The target is a DUF4325 domain-containing protein from Eubacteriales.

Target sequence: MMDNSIVLEFDKSIPNLAGYEYGVSIYEEQIKGKLDISKNFEIEFPDYIEMIASSFVQGLFSDIVNQIGLANTESRLTIKAATLDIAESIKRKL

Starting nanobody, numbered sequentially along the chain: EVQLVESGGGLVQAGGSLRLSCAASGFTFSLSTMYWYRQAPGKEREWVAAIESDGEIHYADSVKGRFTISRDNSKNTVYLQMNSLKPEDTAVYYCNVQVFLRGLKIEFYWGQGTQVTVSS

All structures and binding effects described here are computed rather than measured.

## Design 1: p.Phe108Tyr

The CDR3 mutation p.Phe108Tyr is predicted to be deleterious. Phe108 rests against target Ile14 and Tyr22, whereas the tyrosine variant cannot be placed reliably on the target. The added hydroxyl may suit this largely nonpolar patch poorly. The starting nanobody remains the working design.

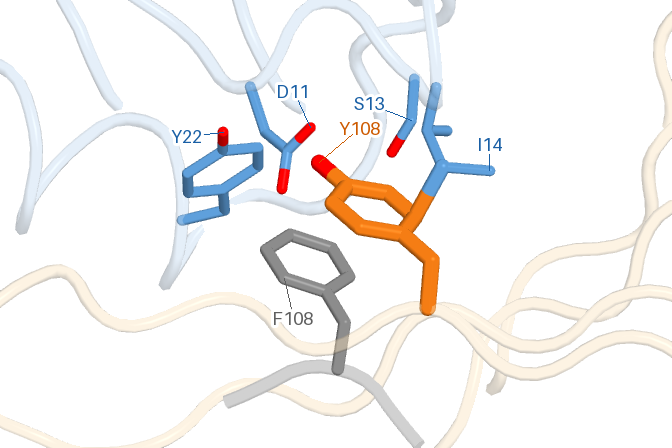
Mutation p.Phe108Tyr near target Asp11, Ser13, Ile14 and Tyr22, with the old side chain gray, the new one orange and target residues blue. Throughout, dashed lines are the polar contacts of just the one model drawn; some don't hold up in repeat predictions, and the text doesn't count them.

## Design 2: p.Tyr35Lys

With p.Tyr35Lys in CDR1, predicted affinity rises. Tyr35 only grazes target Asn16 and Ala18, while lysine makes fuller contact with Asn16. A slender, flexible chain may fit against this target loop more easily than a rigid ring. Lys35 enters the working design.

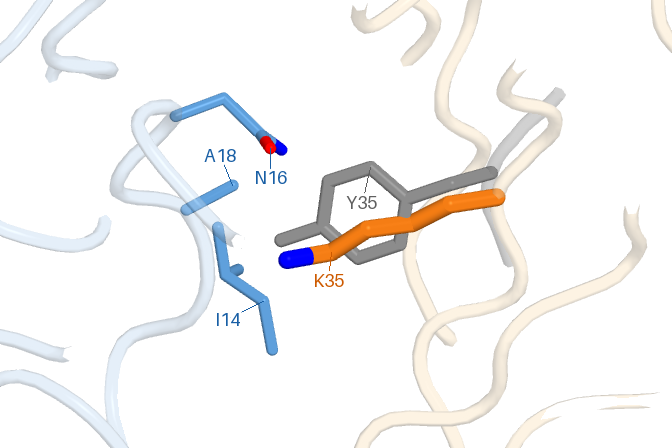
Mutation p.Tyr35Lys with target Ile14, Asn16 and Ala18.

## Design 3: p.Phe108Leu

The calculation strongly disfavors p.Phe108Leu in CDR3. Without the ring that meets target Ile14 and Tyr22, the model finds no dependable binding arrangement. Leucine is also hydrophobic, so the patch seems to need the size or flat face of phenylalanine as well. Phe108 stays.

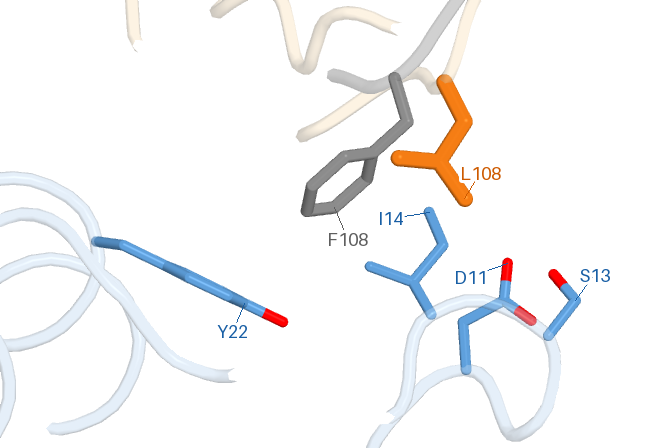
Mutation p.Phe108Leu, overlaid on the earlier pose, with target Asp11, Ser13, Ile14 and Tyr22.

## Design 4: p.Ile106Pro

In CDR3, p.Ile106Pro is predicted to be about neutral. Ile106 contacts target Glu21 and Tyr22, and proline keeps only Tyr22. Elsewhere, binder Phe100 gains contact with target Tyr22, and binder Lys105 forms a salt bridge with target Glu29. These gains may offset the loss, but the mutation is not carried forward.

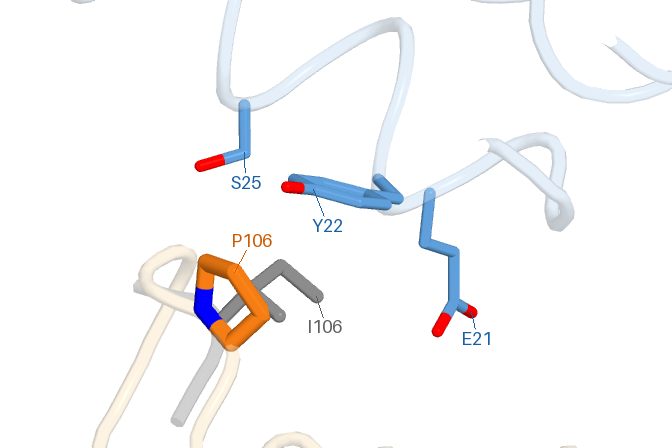
Mutation p.Ile106Pro beside target Glu21, Tyr22 and Ser25.

## Design 5: p.Leu104Trp

The design carrying p.Leu104Trp in CDR3 is expected to be a stronger binder. In the working design, Leu104 merely brushes target Ser25. Tryptophan lies against target Val24 and Glu28 and makes a backbone hydrogen bond to Ser25. Its broad ring plausibly spans neighboring turns of the target helix. Trp104 is adopted alongside Lys35.

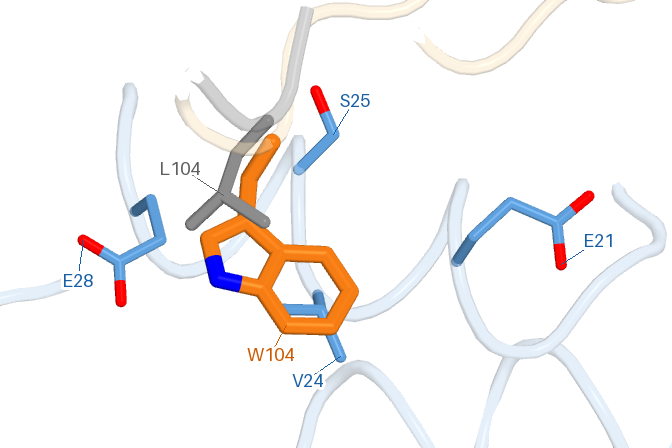
Mutation p.Leu104Trp with target Glu21, Val24, Ser25 and Glu28.

## Design 6: p.Trp104Val

Predicted affinity falls sharply with p.Trp104Val in CDR3. The contacts with target Val24, Ser25 and Glu28 disappear, and binder Tyr37 also loses target Ile14. Valine is probably too short to reach the helix from here. Trp104 is retained.

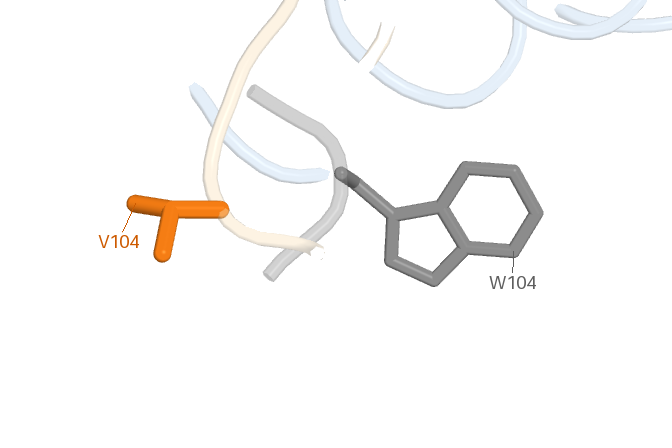
Mutation p.Trp104Val, with the old binder overlaid on the new pose and no target residue near enough to draw.

## Design 7: p.Phe100Leu

The CDR3 mutation p.Phe100Leu is favored by the calculation. Both side chains sit against target Glu21, so the contacts do not explain the difference. Leucine may simply fit the available space better than an aromatic ring. The working design now carries Lys35, Leu100 and Trp104.

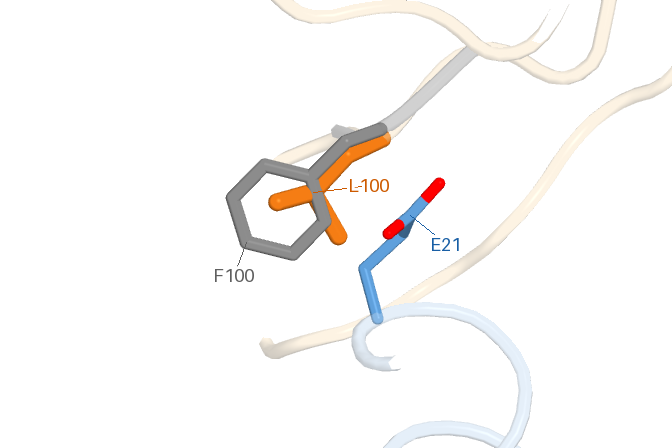
Mutation p.Phe100Leu next to target Glu21.

## Design 8: p.Gln98Val

By the model, p.Gln98Val in CDR3 makes the nanobody much less likely to bind. Gln98 hydrogen-bonds to target Glu21 and to the backbone of target Ala18, while leaning on target Tyr22. The valine variant has no reliable placement, plausibly because its short, nonpolar side chain can form neither bond. Gln98 is kept.

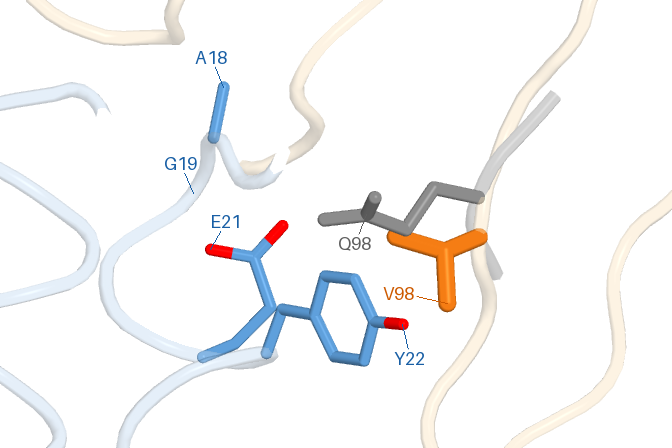
Mutation p.Gln98Val among target Ala18, Gly19, Glu21 and Tyr22.

## Design 9: p.Phe108Tyr

Applied to CDR3 of the current working design, p.Phe108Tyr is predicted to be strongly deleterious. Tyrosine still meets target Ile14, but a hydrogen bond replaces the packing against target Tyr22. Binder Glu52 gains a hydrogen bond to the target Gly19 backbone, and binder Trp104 gains packing against target Ser25. These additions apparently cannot make up for the lost ring contact, and the mutation is dropped.

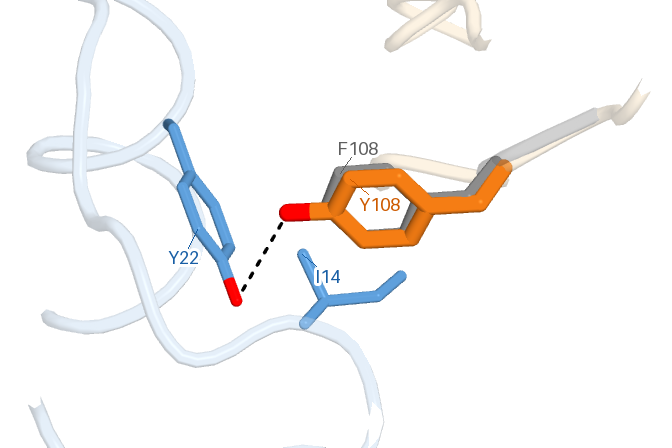
Mutation p.Phe108Tyr with target Ile14 and Tyr22.

## Design 10: p.Gly103Pro

A weaker binder is expected from p.Gly103Pro in CDR3. Neither residue makes lasting contact with the target, and binder Trp104 even gains packing against target Ser25, so the contacts leave the result unexplained. Proline may restrict a loop shape that glycine permits. Gly103 remains.

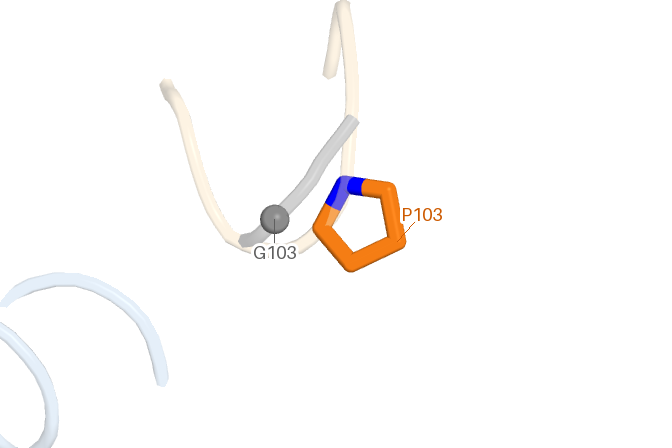
Mutation p.Gly103Pro, with no target residue close enough to show.

## Design 11: p.Trp104Val

With binder Leu100 now present, the CDR3 mutation p.Trp104Val is heavily disfavored by the calculation. Trp104 here covers target Glu21, Val24 and Glu28 and keeps its backbone hydrogen bond to Ser25. Valine only skims Ser25, and binder Ile106 loses its contact with that residue. This again suggests a need for a large side chain, and Trp104 stays.

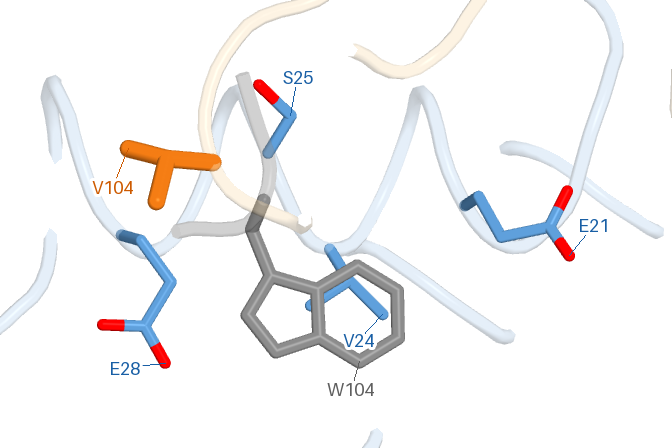
Mutation p.Trp104Val near target Glu21, Val24, Ser25 and Glu28.

## Design 12: p.Ser32Arg

Introducing p.Ser32Arg into CDR1 lowers predicted affinity. Ser32 has no persistent target contact, and arginine makes only a glancing one with target Glu21, without a salt bridge. The contacts give no clear cause for the decline, but a nearby opposite charge appears insufficient to help. Ser32 is retained.

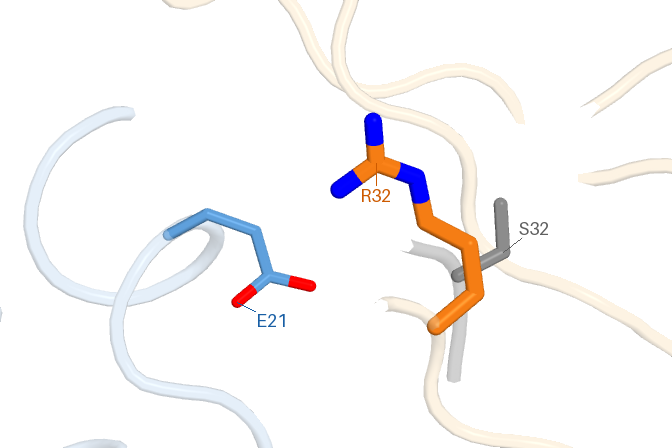
Mutation p.Ser32Arg with target Glu21.

## Design 13: p.Ile106Ser

The nanobody with p.Ile106Ser in CDR3 is expected to be a much weaker binder. Ile106 nestles against Glu21, Tyr22 and Ser25 of the target helix, whereas with serine the modelled complex becomes uncertain. Since proline is tolerated in design 4, the likely problem is the loss of nonpolar surface. The mutation is discarded.

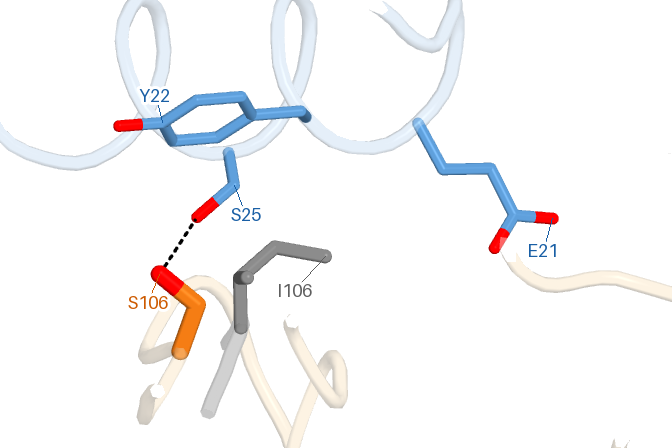
Mutation p.Ile106Ser beside target Glu21, Tyr22 and Ser25.

## Design 14: p.Phe108Met

For p.Phe108Met in CDR3, predicted affinity drops steeply. The packing against target Ile14 and Tyr22 gives way to a complex that the model cannot define with confidence. Together with the leucine and tyrosine results, this suggests a preference for a ring that is both aromatic and nonpolar. Phe108 is kept.

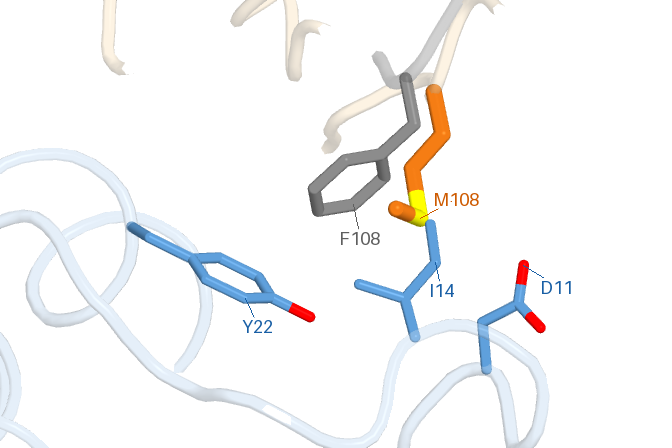
Mutation p.Phe108Met, superimposed on the earlier pose, with target Asp11, Ile14 and Tyr22.

## Design 15: p.Leu100Ala

The calculation disfavors p.Leu100Ala in CDR3. Alanine does not maintain leucine's contact with target Glu21, and binder Trp104 loses that partner too. Leucine may therefore both cover Glu21 and help seat the tryptophan. The working design is unchanged.

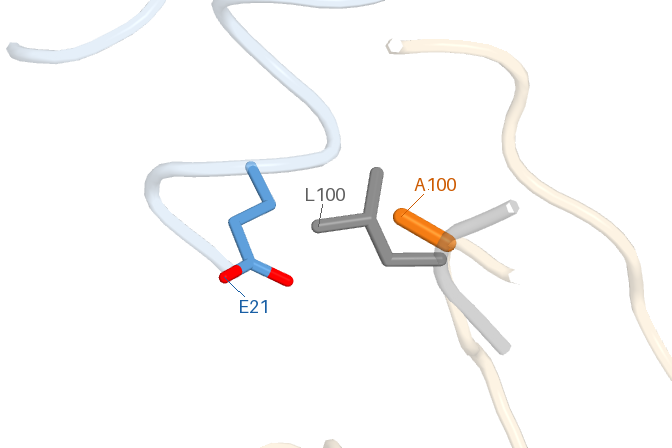
Mutation p.Leu100Ala near target Glu21.

## Design 16: p.Leu100Glu

At the same CDR3 position, p.Leu100Glu is predicted to be highly deleterious. Glutamate still reaches target Glu21, but binder Trp104 no longer does. Repulsion between neighboring carboxylates could explain why the penalty exceeds that of alanine. Leu100 stays.

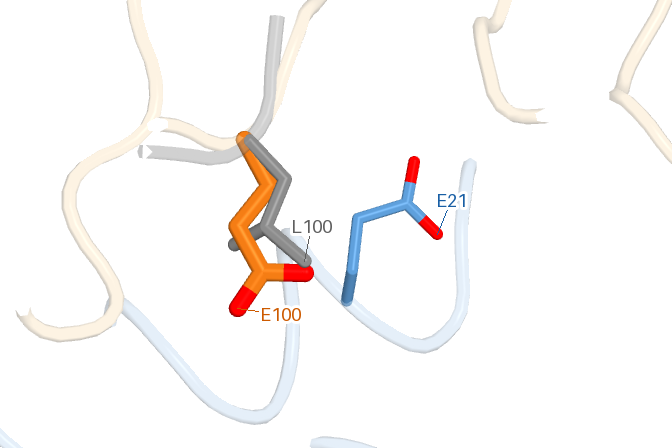
Mutation p.Leu100Glu next to target Glu21.

## Design 17: p.Ile106Arg

With p.Ile106Arg in CDR3, binding is far less likely according to the model. Isoleucine fits against target Glu21, Tyr22 and Ser25, but no trustworthy arrangement emerges for arginine. Despite the acidic residues on this helix, the spot seems to prefer a compact nonpolar group to a long, positively charged one. Ile106 is retained.

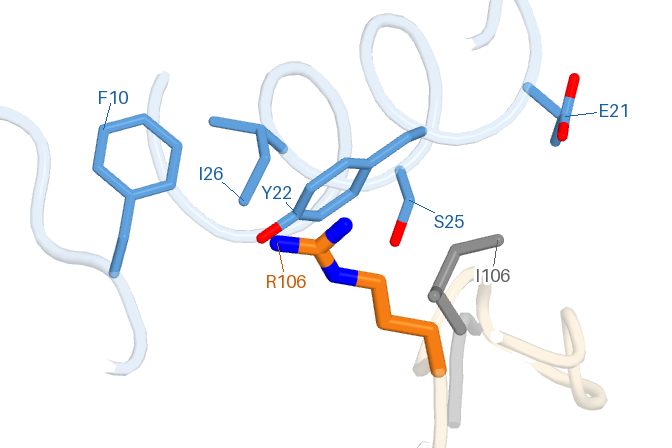
Mutation p.Ile106Arg, overlaid on the earlier pose, with target Phe10, Glu21, Tyr22, Ser25 and Ile26.

## Design 18: p.Thr33Pro

Predicted affinity falls with the CDR1 mutation p.Thr33Pro. Thr33 hydrogen-bonds to target Glu21, while proline makes only marginal contact with target Gly19. Loss of the hydroxyl is a likely cause, although a stiffer backbone could contribute. Thr33 remains.

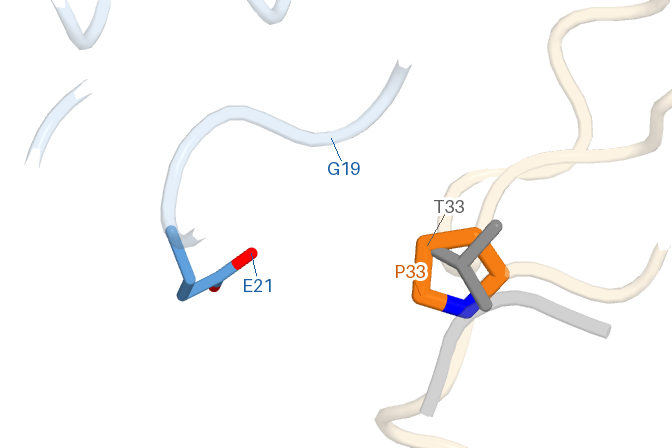
Mutation p.Thr33Pro with target Gly19 and Glu21.

## Design 19: p.His58Arg

In CDR2, p.His58Arg is strongly disfavored by the calculation. Both residues lie against target Met51 and Ala53, and binder Glu52 gains a hydrogen bond to the target Gly19 backbone, so the contacts do not account for the decline. Arginine's charge or length may be ill suited to this nonpolar patch. His58 is kept.

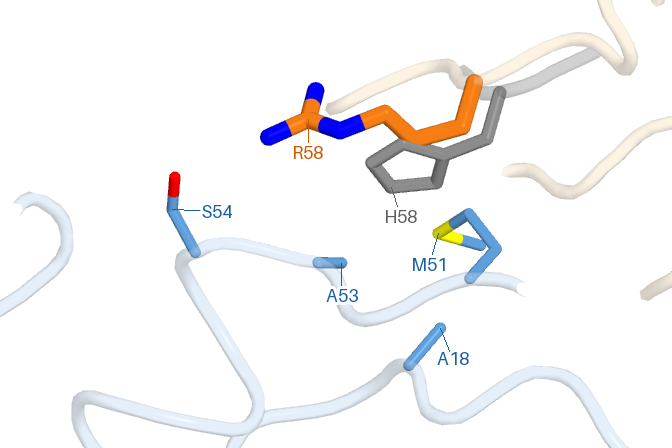
Mutation p.His58Arg near target Ala18, Met51, Ala53 and Ser54.

## Final design

The best design overall combines p.Tyr35Lys, p.Phe100Leu and p.Leu104Trp. It is expected to be a much stronger binder than the starting nanobody, and its interface is modelled with confidence.

Final sequence: EVQLVESGGGLVQAGGSLRLSCAASGFTFSLSTMKWYRQAPGKEREWVAAIESDGEIHYADSVKGRFTISRDNSKNTVYLQMNSLKPEDTAVYYCNVQVLLRGWKIEFYWGQGTQVTVSS

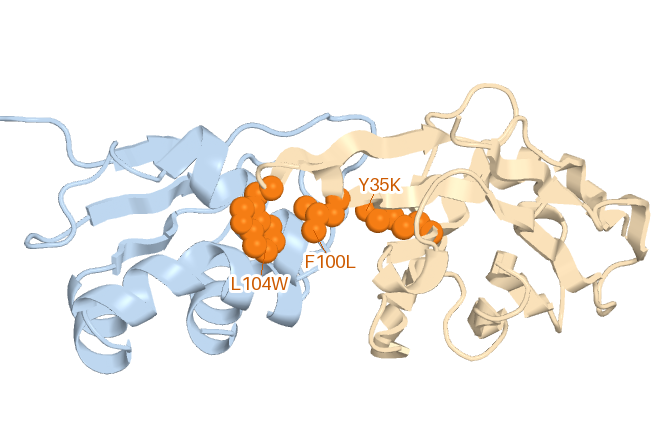
The whole final complex, with the target pale blue, the binder pale orange and the side chains that differ from the start as orange spheres.

## What the target wants from a binder

The predictions favor a CDR3 that covers the target helix from Glu21 to Glu28 with well-fitted, mostly nonpolar side chains. That means a broad tryptophan at binder position 104, a compact nonpolar residue at 106, a medium-sized leucine at 100, and phenylalanine at 108 against target Ile14 and Tyr22. Binder Gln98 and Thr33 supply hydrogen bonds to target Glu21, with Gln98 also reaching the target Ala18 backbone.

Along the target loops, the calculation prefers binder Lys35 against target Asn16 and binder His58 against target Met51 and Ala53. Binder Glu52 meets target Ala18 and Ser55, and framework residues Tyr37, Arg45, Trp47 and Trp110 together contact target Ser13, Ile14, Asn16 and Met51, although no mutation tests these five binder positions.

The predictions argue against shrinking binder residues 98 or 104 to valine, placing alanine or an acid at 100, placing serine or arginine at 106, and exchanging Phe108 even for a similar residue. They also disfavor proline at 33 or 103 and arginine at 32 or 58.